# Substitutions in a nanobody against an ARIP4-like helicase

The target is an ARIP4-like helicase from Caligidae, possibly just one domain of it. The site is a mostly helical surface with adjoining loops.

Target sequence: MALLKLNREKEAERDCTLAISLDPTYAKAYIRRAYARSGLKRYSDAITDYEKVLEIEPKNKMAKTEIEKLRLLDRSPSKKPLNPSPPLRKI

Starting nanobody: QVQLVESGGGSVQAGGSLRLSCVASGDTLSNYAMGWFRQAPGKEREGVAALRPSRGRTYYADSVKGRFTVSLDNAKNTVYLQMNSLKPEDTALYYCAAARRDSDGSLGDLPKIYWGQGTQVTVSA

Predicted starting complex, target first:
């Protein structure tokens, strides 16, 4: 199930990329590719596609909402371990 | 439903010109988004030029702008790619592609893309 879903998202990304090449102003192809890229956890690439949607459709509220959501996912901090003493790197 | 047959490939020296043709059968090209793609050995297939028939708008990859021209002849059901000032990096297998547009002019969510068999272009230094 998980491998089939990842393969479908890779296929969708490829097909949308080809469709964008046929019509670079087709906002739906960028939206679909952003969704595929988000499913592949490629959040920065998905944000780039939604930004293109806003270039084509400046008042697209869905694209604005998805960008904000993806920015939070992309910036989710990895928890850094809190060490009682730092490494002796300077000495 | 649509079948695409490319022709016009060949070998030329750098700086030369070629004109590729893509003849369609089984449907009219006016119902399709049309374009040219290319693939060099060991590289991914990339878009080269596209044409939006309803407005006559064209789109080009940055690497070919000013050198290549895509056009459509509806009467002949044929898409052309005029390639001028050819460079060795233009060497590739060139494909014609078509995606059927819905009645509202959109490509839908996952458009089916029809491909020709490809025509080889080789540009020697």
């Amino acid at each position: 199930m998980a491998l089939l879903k990842l393969n479908r998202e890779k296929e969708a990304e490829r097909d949308c990329t080809l469709a964008i090449s046929l019509d670079p102003t087709y906002a739906k192809a960028y939206i679909r590719r952003a969704y595929a890229r988000s499913g592949l956890k490629r959040y920065s690439d998905a944000i780039t596609d939604y930004e293109k949607v806003l270039e084509i459709e400046p008042k697209n509220k869905m694209a604005k909402t998805e960008i904000e959501k993806l920015r939070l996912l992309d910036r989710s901090p990895s928890k850094k371990p809190l060490n009682p003493s730092p490494p002796l790197r300077k000495i | 439903q649509v079948q695409l047959v490319e022709s016009g490939g060949g070998s030329v020296q750098a700086g030369g010109s070629l004109r590729l043709s893509c003849v369609a059968s089984g449907d009219t090209l006016s119902n399709y988004a049309m374009g040219w793609f290319r693939q060099a050995p060991g590289k991914e297939r990339e878009g080269v030029a596209a044409l939006r028939p309803s407005r006559g708008r064209t789109y080009y990859a940055d690497s070919v702008k000013g050198r290549f021209t895509v056009s459509l002849d509806n009467a002949k059901n044929t898409v052309y790619l005029q390639m001028n000032s050819l460079k060795p990096e233009d060497t590739a297998l060139y494909y014609c592609a078509a995606a059927r547009r819905d009645s509202d002019g959109s490509l839908g969510d996952l458009p089916k893309i029809y491909w020709g068999q490809g025509t080889q272009v080789t540009v020697s230094a």

All structures and binding effects here are computed predictions, not measurements. Numbering runs sequentially along each chain, not by an antibody scheme.

Initially, the nanobody's Phe37, Ala50, Ile113 and Trp115 cover a helical patch around target Leu18 and Leu22. Its Tyr59 meets the following loop, and CDR3 reaches target Tyr26.

## 1. A97H

Our model suggests that A97H greatly hinders recognition of the target. Ala97, at the base of CDR3, only grazes target Leu22, and with histidine no reliable pose emerges. The polar ring probably lacks room beside that leucine.

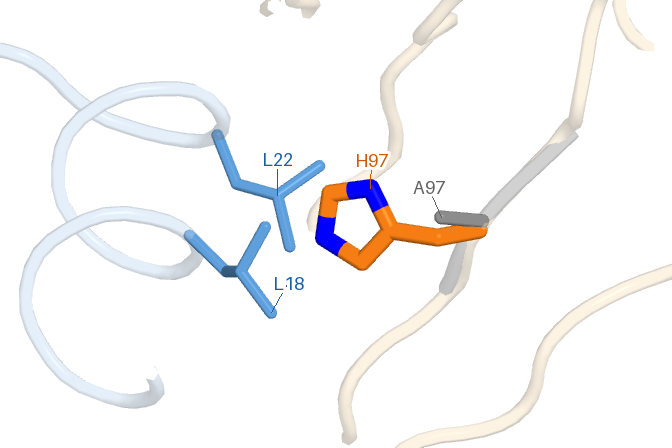
A97H overlaid on the earlier pose, with the old side chain gray, the new one orange, and target Leu18 and Leu22 blue. Here and below, any dashes link polar atoms that lie close in one sampled model; the text counts only contacts that most of the models share.

## 2. A99V and S103D

Due to A99V and S103D, both in CDR3, the predicted interaction is reinforced. Val99 packs against target Leu22, which alanine hardly reaches, while position 103 makes no steady contact before or after.

Binder Ala33 and Ala97 also close onto that leucine, and binder Arg101 gains a salt bridge to target Asp23, although binder Leu107 and Gly108 lose contacts with target Tyr26. Snugger hydrophobic packing is a plausible cause, but neither substitution is tested alone. Both carry forward.

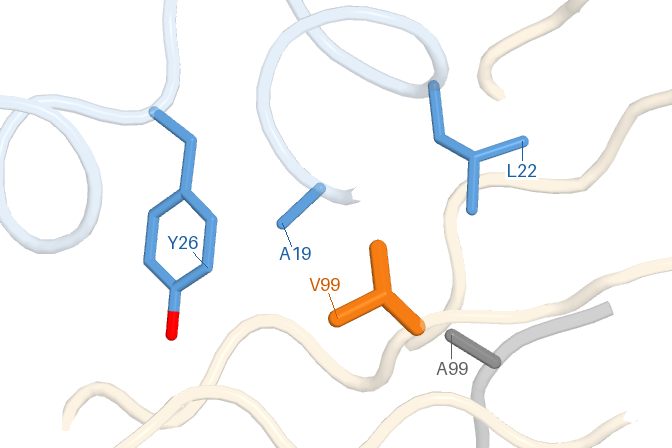
A99V with target Ala19, Leu22 and Tyr26.

## 3. L110F and I113V

L110F with I113V versus the best design so far: the predicted advantage goes to the existing design. In CDR3, Phe110 touches target Ala12 and Arg32 just as leucine does. The shorter Val113 trades target Asp15 and Leu18 for Ala19. Reduced coverage of that helix may outweigh the contacts CDR3 gains elsewhere, though phenylalanine could share the blame.

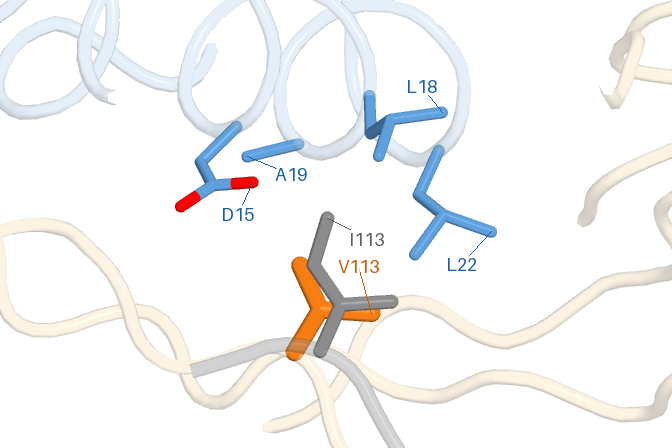
I113V with target Asp15, Leu18, Ala19 and Leu22.

## 4. A97D

Our model suggests that A97D severely impairs recognition. Binder Ala97 now rests against target Leu22, and the aspartate variant has no convincing pose. Burying a carboxylate against leucine is costly, so together with round 1 this suggests a position that needs a small, nonpolar residue.

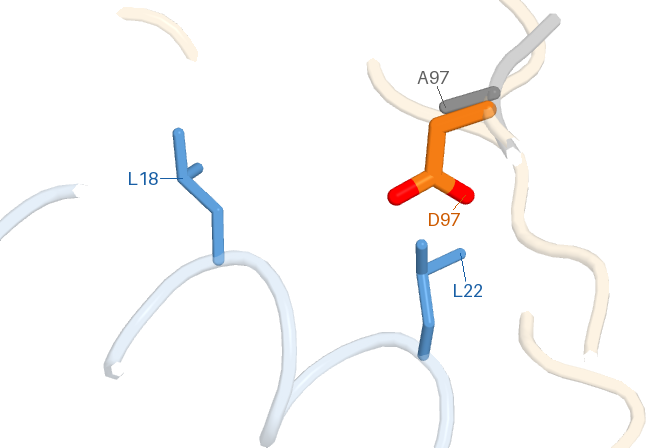
A97D overlaid on the earlier pose, with target Leu18 and Leu22.

## 5. Y59W and D109S

With Y59W and D109S, the modelled interaction is badly undermined. Tyr59 in CDR2 lies against target Pro24, whereas tryptophan finds no steady partner. Binder position 109 only brushes target Arg32 either way.

The pose shifts: binder Val99 replaces Arg101 against target Tyr26, and binder Arg52 loses its salt bridge to target Asp23. The larger ring may fit poorly against the proline.

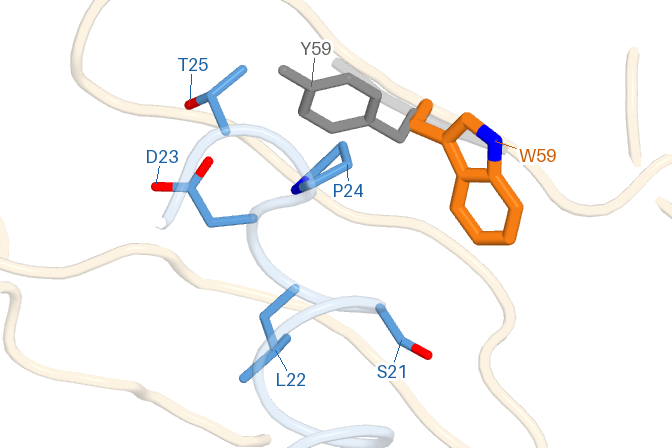
Y59W with the target stretch from Ser21 to Thr25.

## 6. M34W and R100V

Set M34W and R100V against the best design so far, and predicted binding strongly favors the existing design. Met34 in CDR1 and Arg100 in CDR3 scarcely reach target Leu22 and Tyr26, respectively, yet the variant cannot be placed confidently. These contacts explain little. Position 34 usually faces a nanobody's core, where tryptophan could distort the fold.

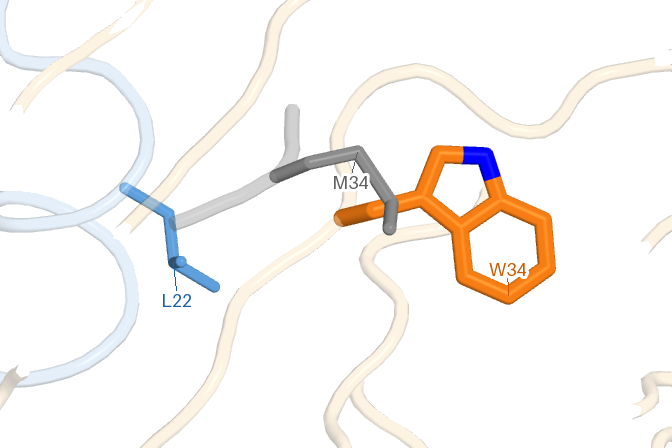
M34W with target Leu22.

## 7. R101L

Our model suggests that R101L sharply weakens recognition. Arg101 in CDR3 pairs with target Asp23 and leans on target Tyr26, and leucine does neither. Other CDR3 residues pick up the tyrosine, but contacts with target Ala12, Cys16 and Leu22 are lost. Arginine's charge and reach appear to hold this loop in position.

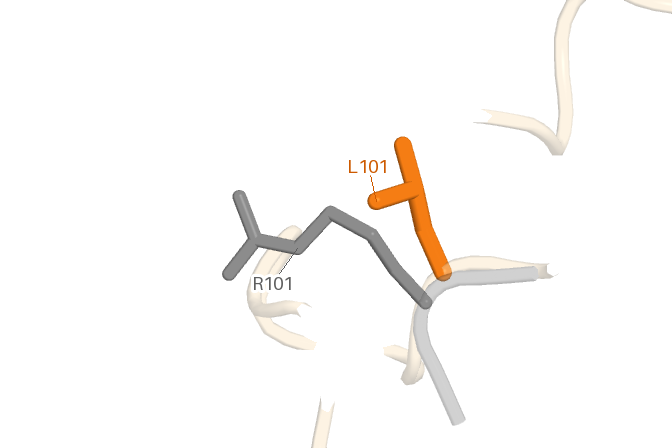
R101L with the old binder overlaid on the new pose and no target residue close enough to draw.

## 8. A33K and I113W

Due to A33K and I113W, the predicted interaction is heavily undermined. Ala33 in CDR1 sits against target Leu22 and Asp23, and binder Ile113 against target Asp15 and Leu18. The variant has no dependable pose. Lysine might seem suited to a nearby aspartate, but either enlarged side chain could overcrowd the interface.

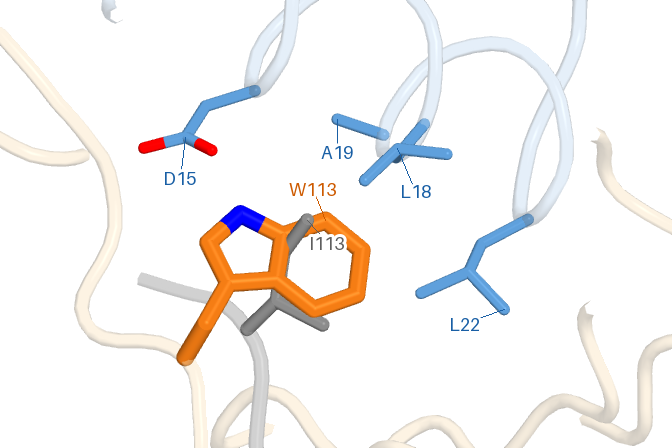
I113W with target Asp15, Leu18, Ala19 and Leu22.

## 9. A50L and G108Q

A50L plus G108Q versus the best design so far: a large predicted advantage to the existing design. Ala50 in CDR2 already touches target Leu22, while Gly108 in CDR3 skims target Arg32. No credible pose remains, perhaps because leucine overfills the space or because the loop needs glycine's flexibility.

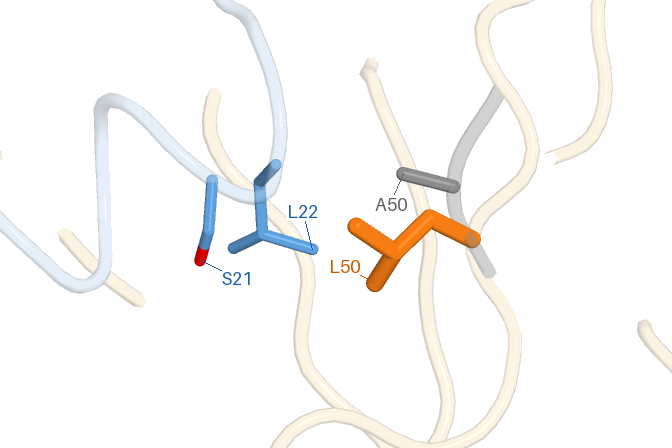
A50L with target Ser21 and Leu22.

## 10. R52T and L110V

Our model suggests that R52T with L110V enhances recognition. Thr52 in CDR2 gives up the salt bridge to target Asp23, while binder Val110 keeps target Ala12 and Arg32 and adds Asp15.

Binder Arg101 gains hydrogen bonds to target Thr25, and binder Pro111 settles against target Tyr26. The smaller side chains may let CDR3 sit closer, though their contributions cannot be separated. Both carry forward.

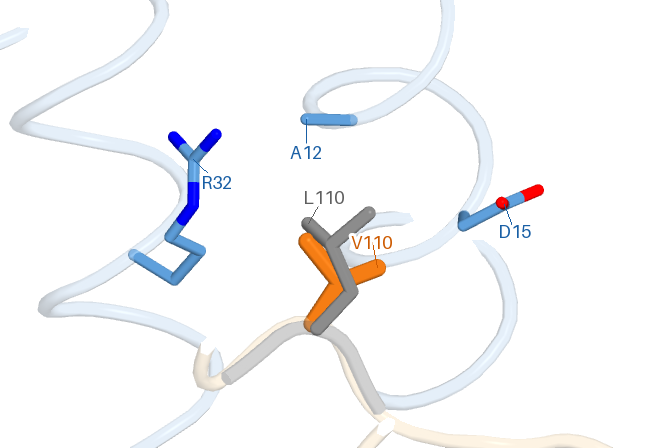
L110V with target Ala12, Asp15 and Arg32.

## 11. A33L

Due to A33L, the computed interaction is greatly weakened. Binder Ala33 fits against target Leu22 and Asp23, but leucine yields no trustworthy pose. Since the replacement is still hydrophobic, size is the likely problem.

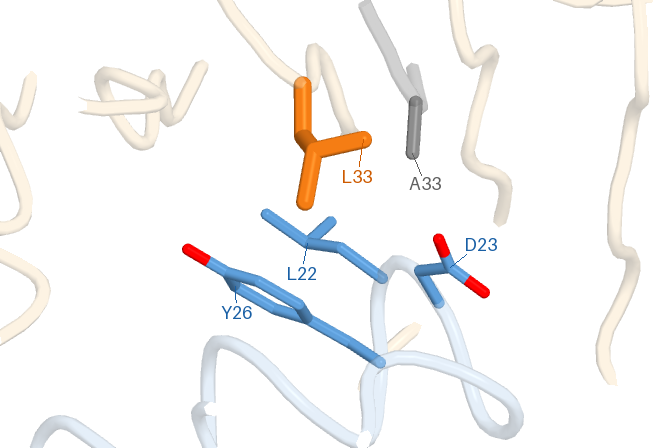
A33L with target Leu22, Asp23 and Tyr26.

## 12. I113Y

Compared with the best design so far, I113Y falls far behind in predicted binding. Binder Ile113 now lies against target Leu18 and Ala19, and tyrosine leaves the pose unresolved. As the tryptophan in round 8 also hints, a large ring probably cannot fit along this helix.

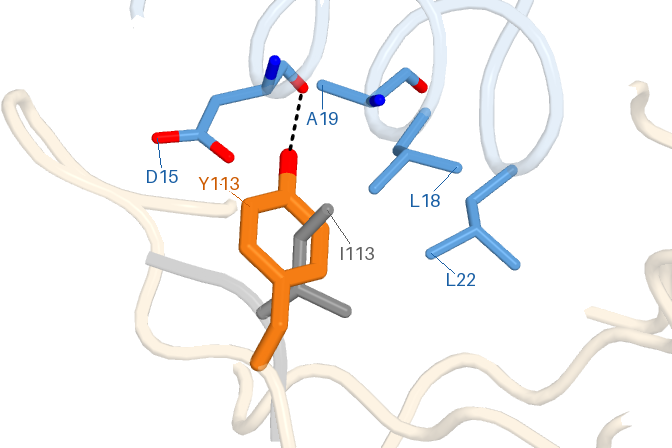
I113Y with target Asp15, Leu18, Ala19 and Leu22.

## 13. A33Y

Our model suggests that A33Y drastically hinders recognition. Alanine's close fit against target Leu22 and Asp23 gives way to an uncertain placement. Variants with lysine, leucine and tyrosine here all fare badly, which points to a size limit whatever the chemistry.

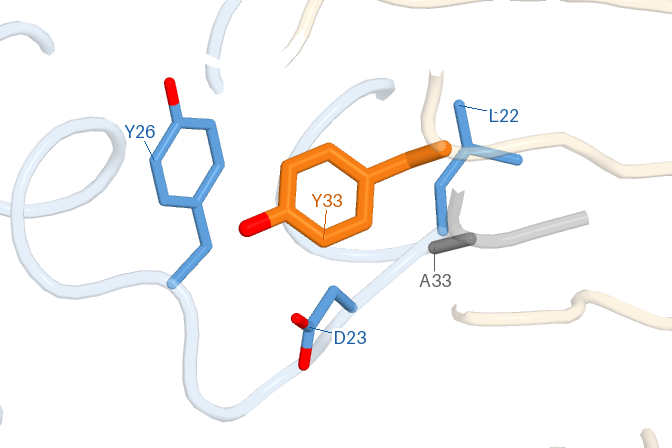
A33Y with target Leu22, Asp23 and Tyr26.

## 14. R55T

Due to R55T, the predicted interaction is strengthened, and the substitution is kept. Neither residue at this CDR2 position makes a steady target contact, so the effect seems indirect.

Target Tyr26 gains a backbone hydrogen bond from binder Arg100 and packing from binder Asp103. Binder Arg101 exchanges its hydrogen bonds to target Thr25 for packing against target Asp23. The contacts do not reveal why CDR3 responds.

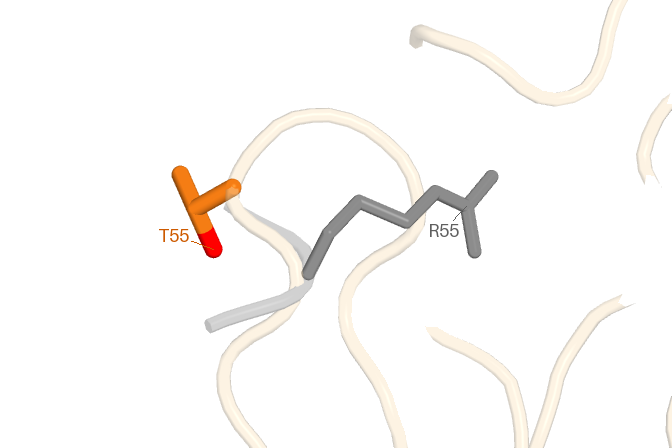
R55T, with no target residue close enough to draw.

## 15. G35T

G35T versus the best design so far: the existing design leads by a wide margin in predicted binding. Gly35 in CDR1 just reaches target Leu22, and the threonine variant lacks a reliable pose. Having no side chain here probably leaves the space that leucine needs.

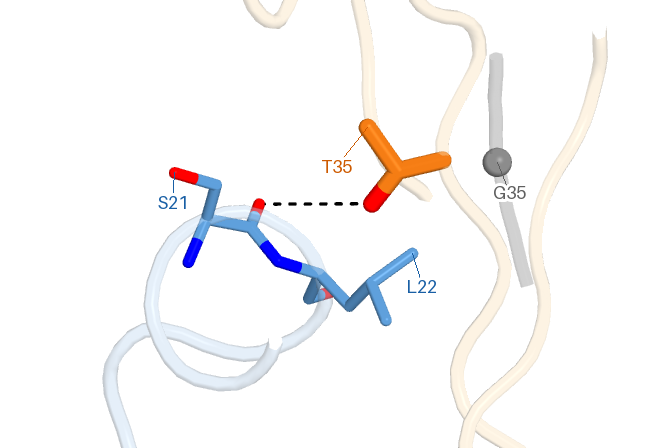
G35T with target Ser21 and Leu22.

## 16. V99W and G108Y

Our model suggests that V99W with G108Y strongly disrupts recognition. Binder Val99 contacts target Leu22, and binder Gly108 passes lightly by target Lys28 and Arg32. With both aromatics, no convincing complex forms. Tryptophan may overshoot a space that valine fills, although losing glycine could also matter, as in round 9.

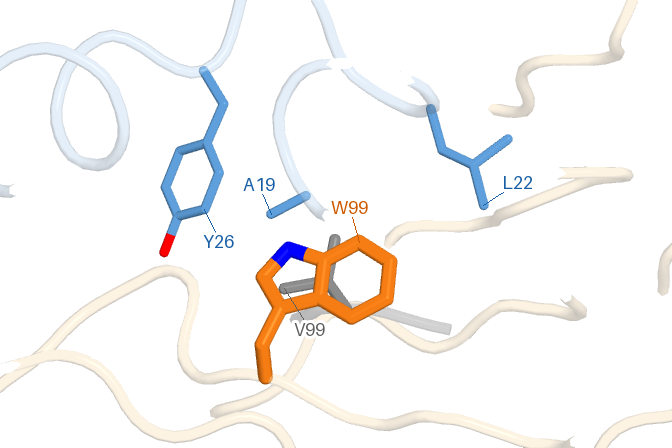
V99W with target Ala19, Leu22 and Tyr26.

## 17. D103Y and V110T

Owing to D103Y and V110T, the modelled interaction is undermined. By now, binder Asp103 packs against target Tyr26 and Ala27 and hydrogen-bonds to the target backbone at Ala27 and Lys28, despite the like charge of target Glu57 nearby. Tyrosine makes only glancing contact there.

Binder Thr110 keeps target Ala12 but loses Asp15 and Arg32, and other CDR3 contacts with target Tyr26, Arg32 and Asn60 disappear. Both the missing carboxylate and the added polarity at 110 may contribute.

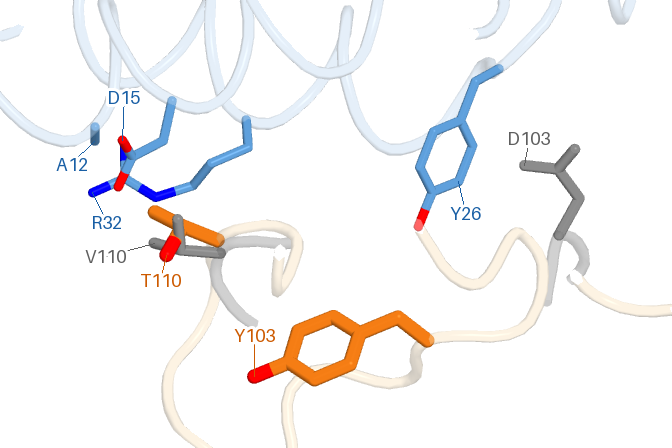
D103Y and V110T, with the old binder overlaid on the new pose beside target Ala12, Asp15, Tyr26 and Arg32.

## 18. Y59R and D104F

Y59R with D104F versus the best design so far: predicted binding favors the existing design. Binder Arg59 retains target Pro24 and adds hydrogen bonds to the target backbone at Ser21 and Leu22. In CDR3, Phe104 replaces a salt bridge to target Lys28 with packing against that lysine and Tyr26.

The pose shifts, and binder Asp103 loses its hold on target Tyr26 and Ala27. The new contacts apparently do not make up for these losses.

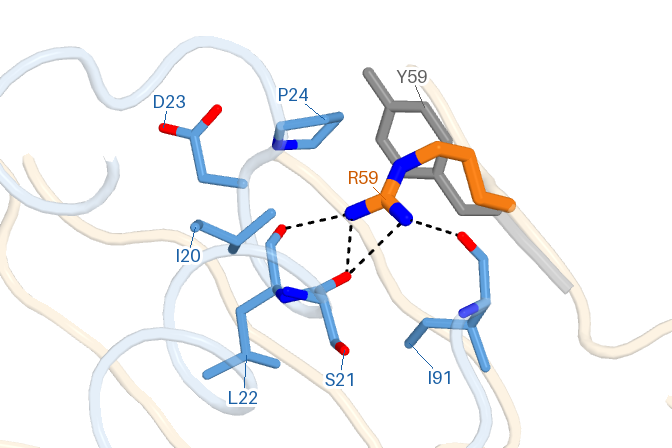
Y59R, with the old binder overlaid on the new pose beside target Ile20 to Pro24 and Ile91.

## The overall best design and what the target wants

The best design comes from round 14 and carries R52T, R55T, A99V, S103D and L110V. It is predicted to bind far better than the starting nanobody, with a confidently modelled interface.

Final sequence: QVQLVESGGGSVQAGGSLRLSCVASGDTLSNYAMGWFRQAPGKEREGVAALTPSTGRTYYADSVKGRFTVSLDNAKNTVYLQMNSLKPEDTALYYCAAVRRDDDGSLGDVPKIYWGQGTQVTVSA

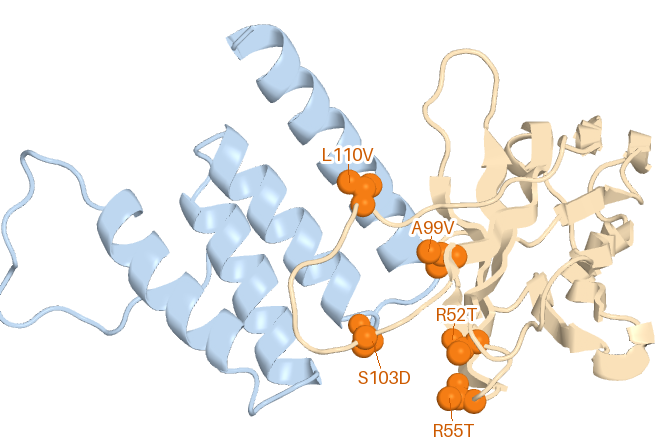
The final complex, with the target pale blue, the binder pale orange and the substituted side chains as orange spheres.

The predictions favor a close-fitting nonpolar pocket for target Leu22: small residues at binder positions 33, 35, 50 and 97, with Val99 and framework Phe37 alongside. Binder Ile113 and Trp115 cover target Leu18, while binder Leu107, Val110 and Pro111 extend the packing across the helices.

Around the target's loop, they favor specific polar partners: binder Arg101 for target Asp23, binder Asp103 for the target backbone at Ala27 and Lys28, and binder Asp104 for that lysine's charge. Binder Tyr59 suits target Pro24, and threonine serves at positions 52 and 55.

The predictions argue against bulk or charge in the pocket, large aromatics at binder position 113, and exchanging CDR3's charged contacts for hydrophobic ones.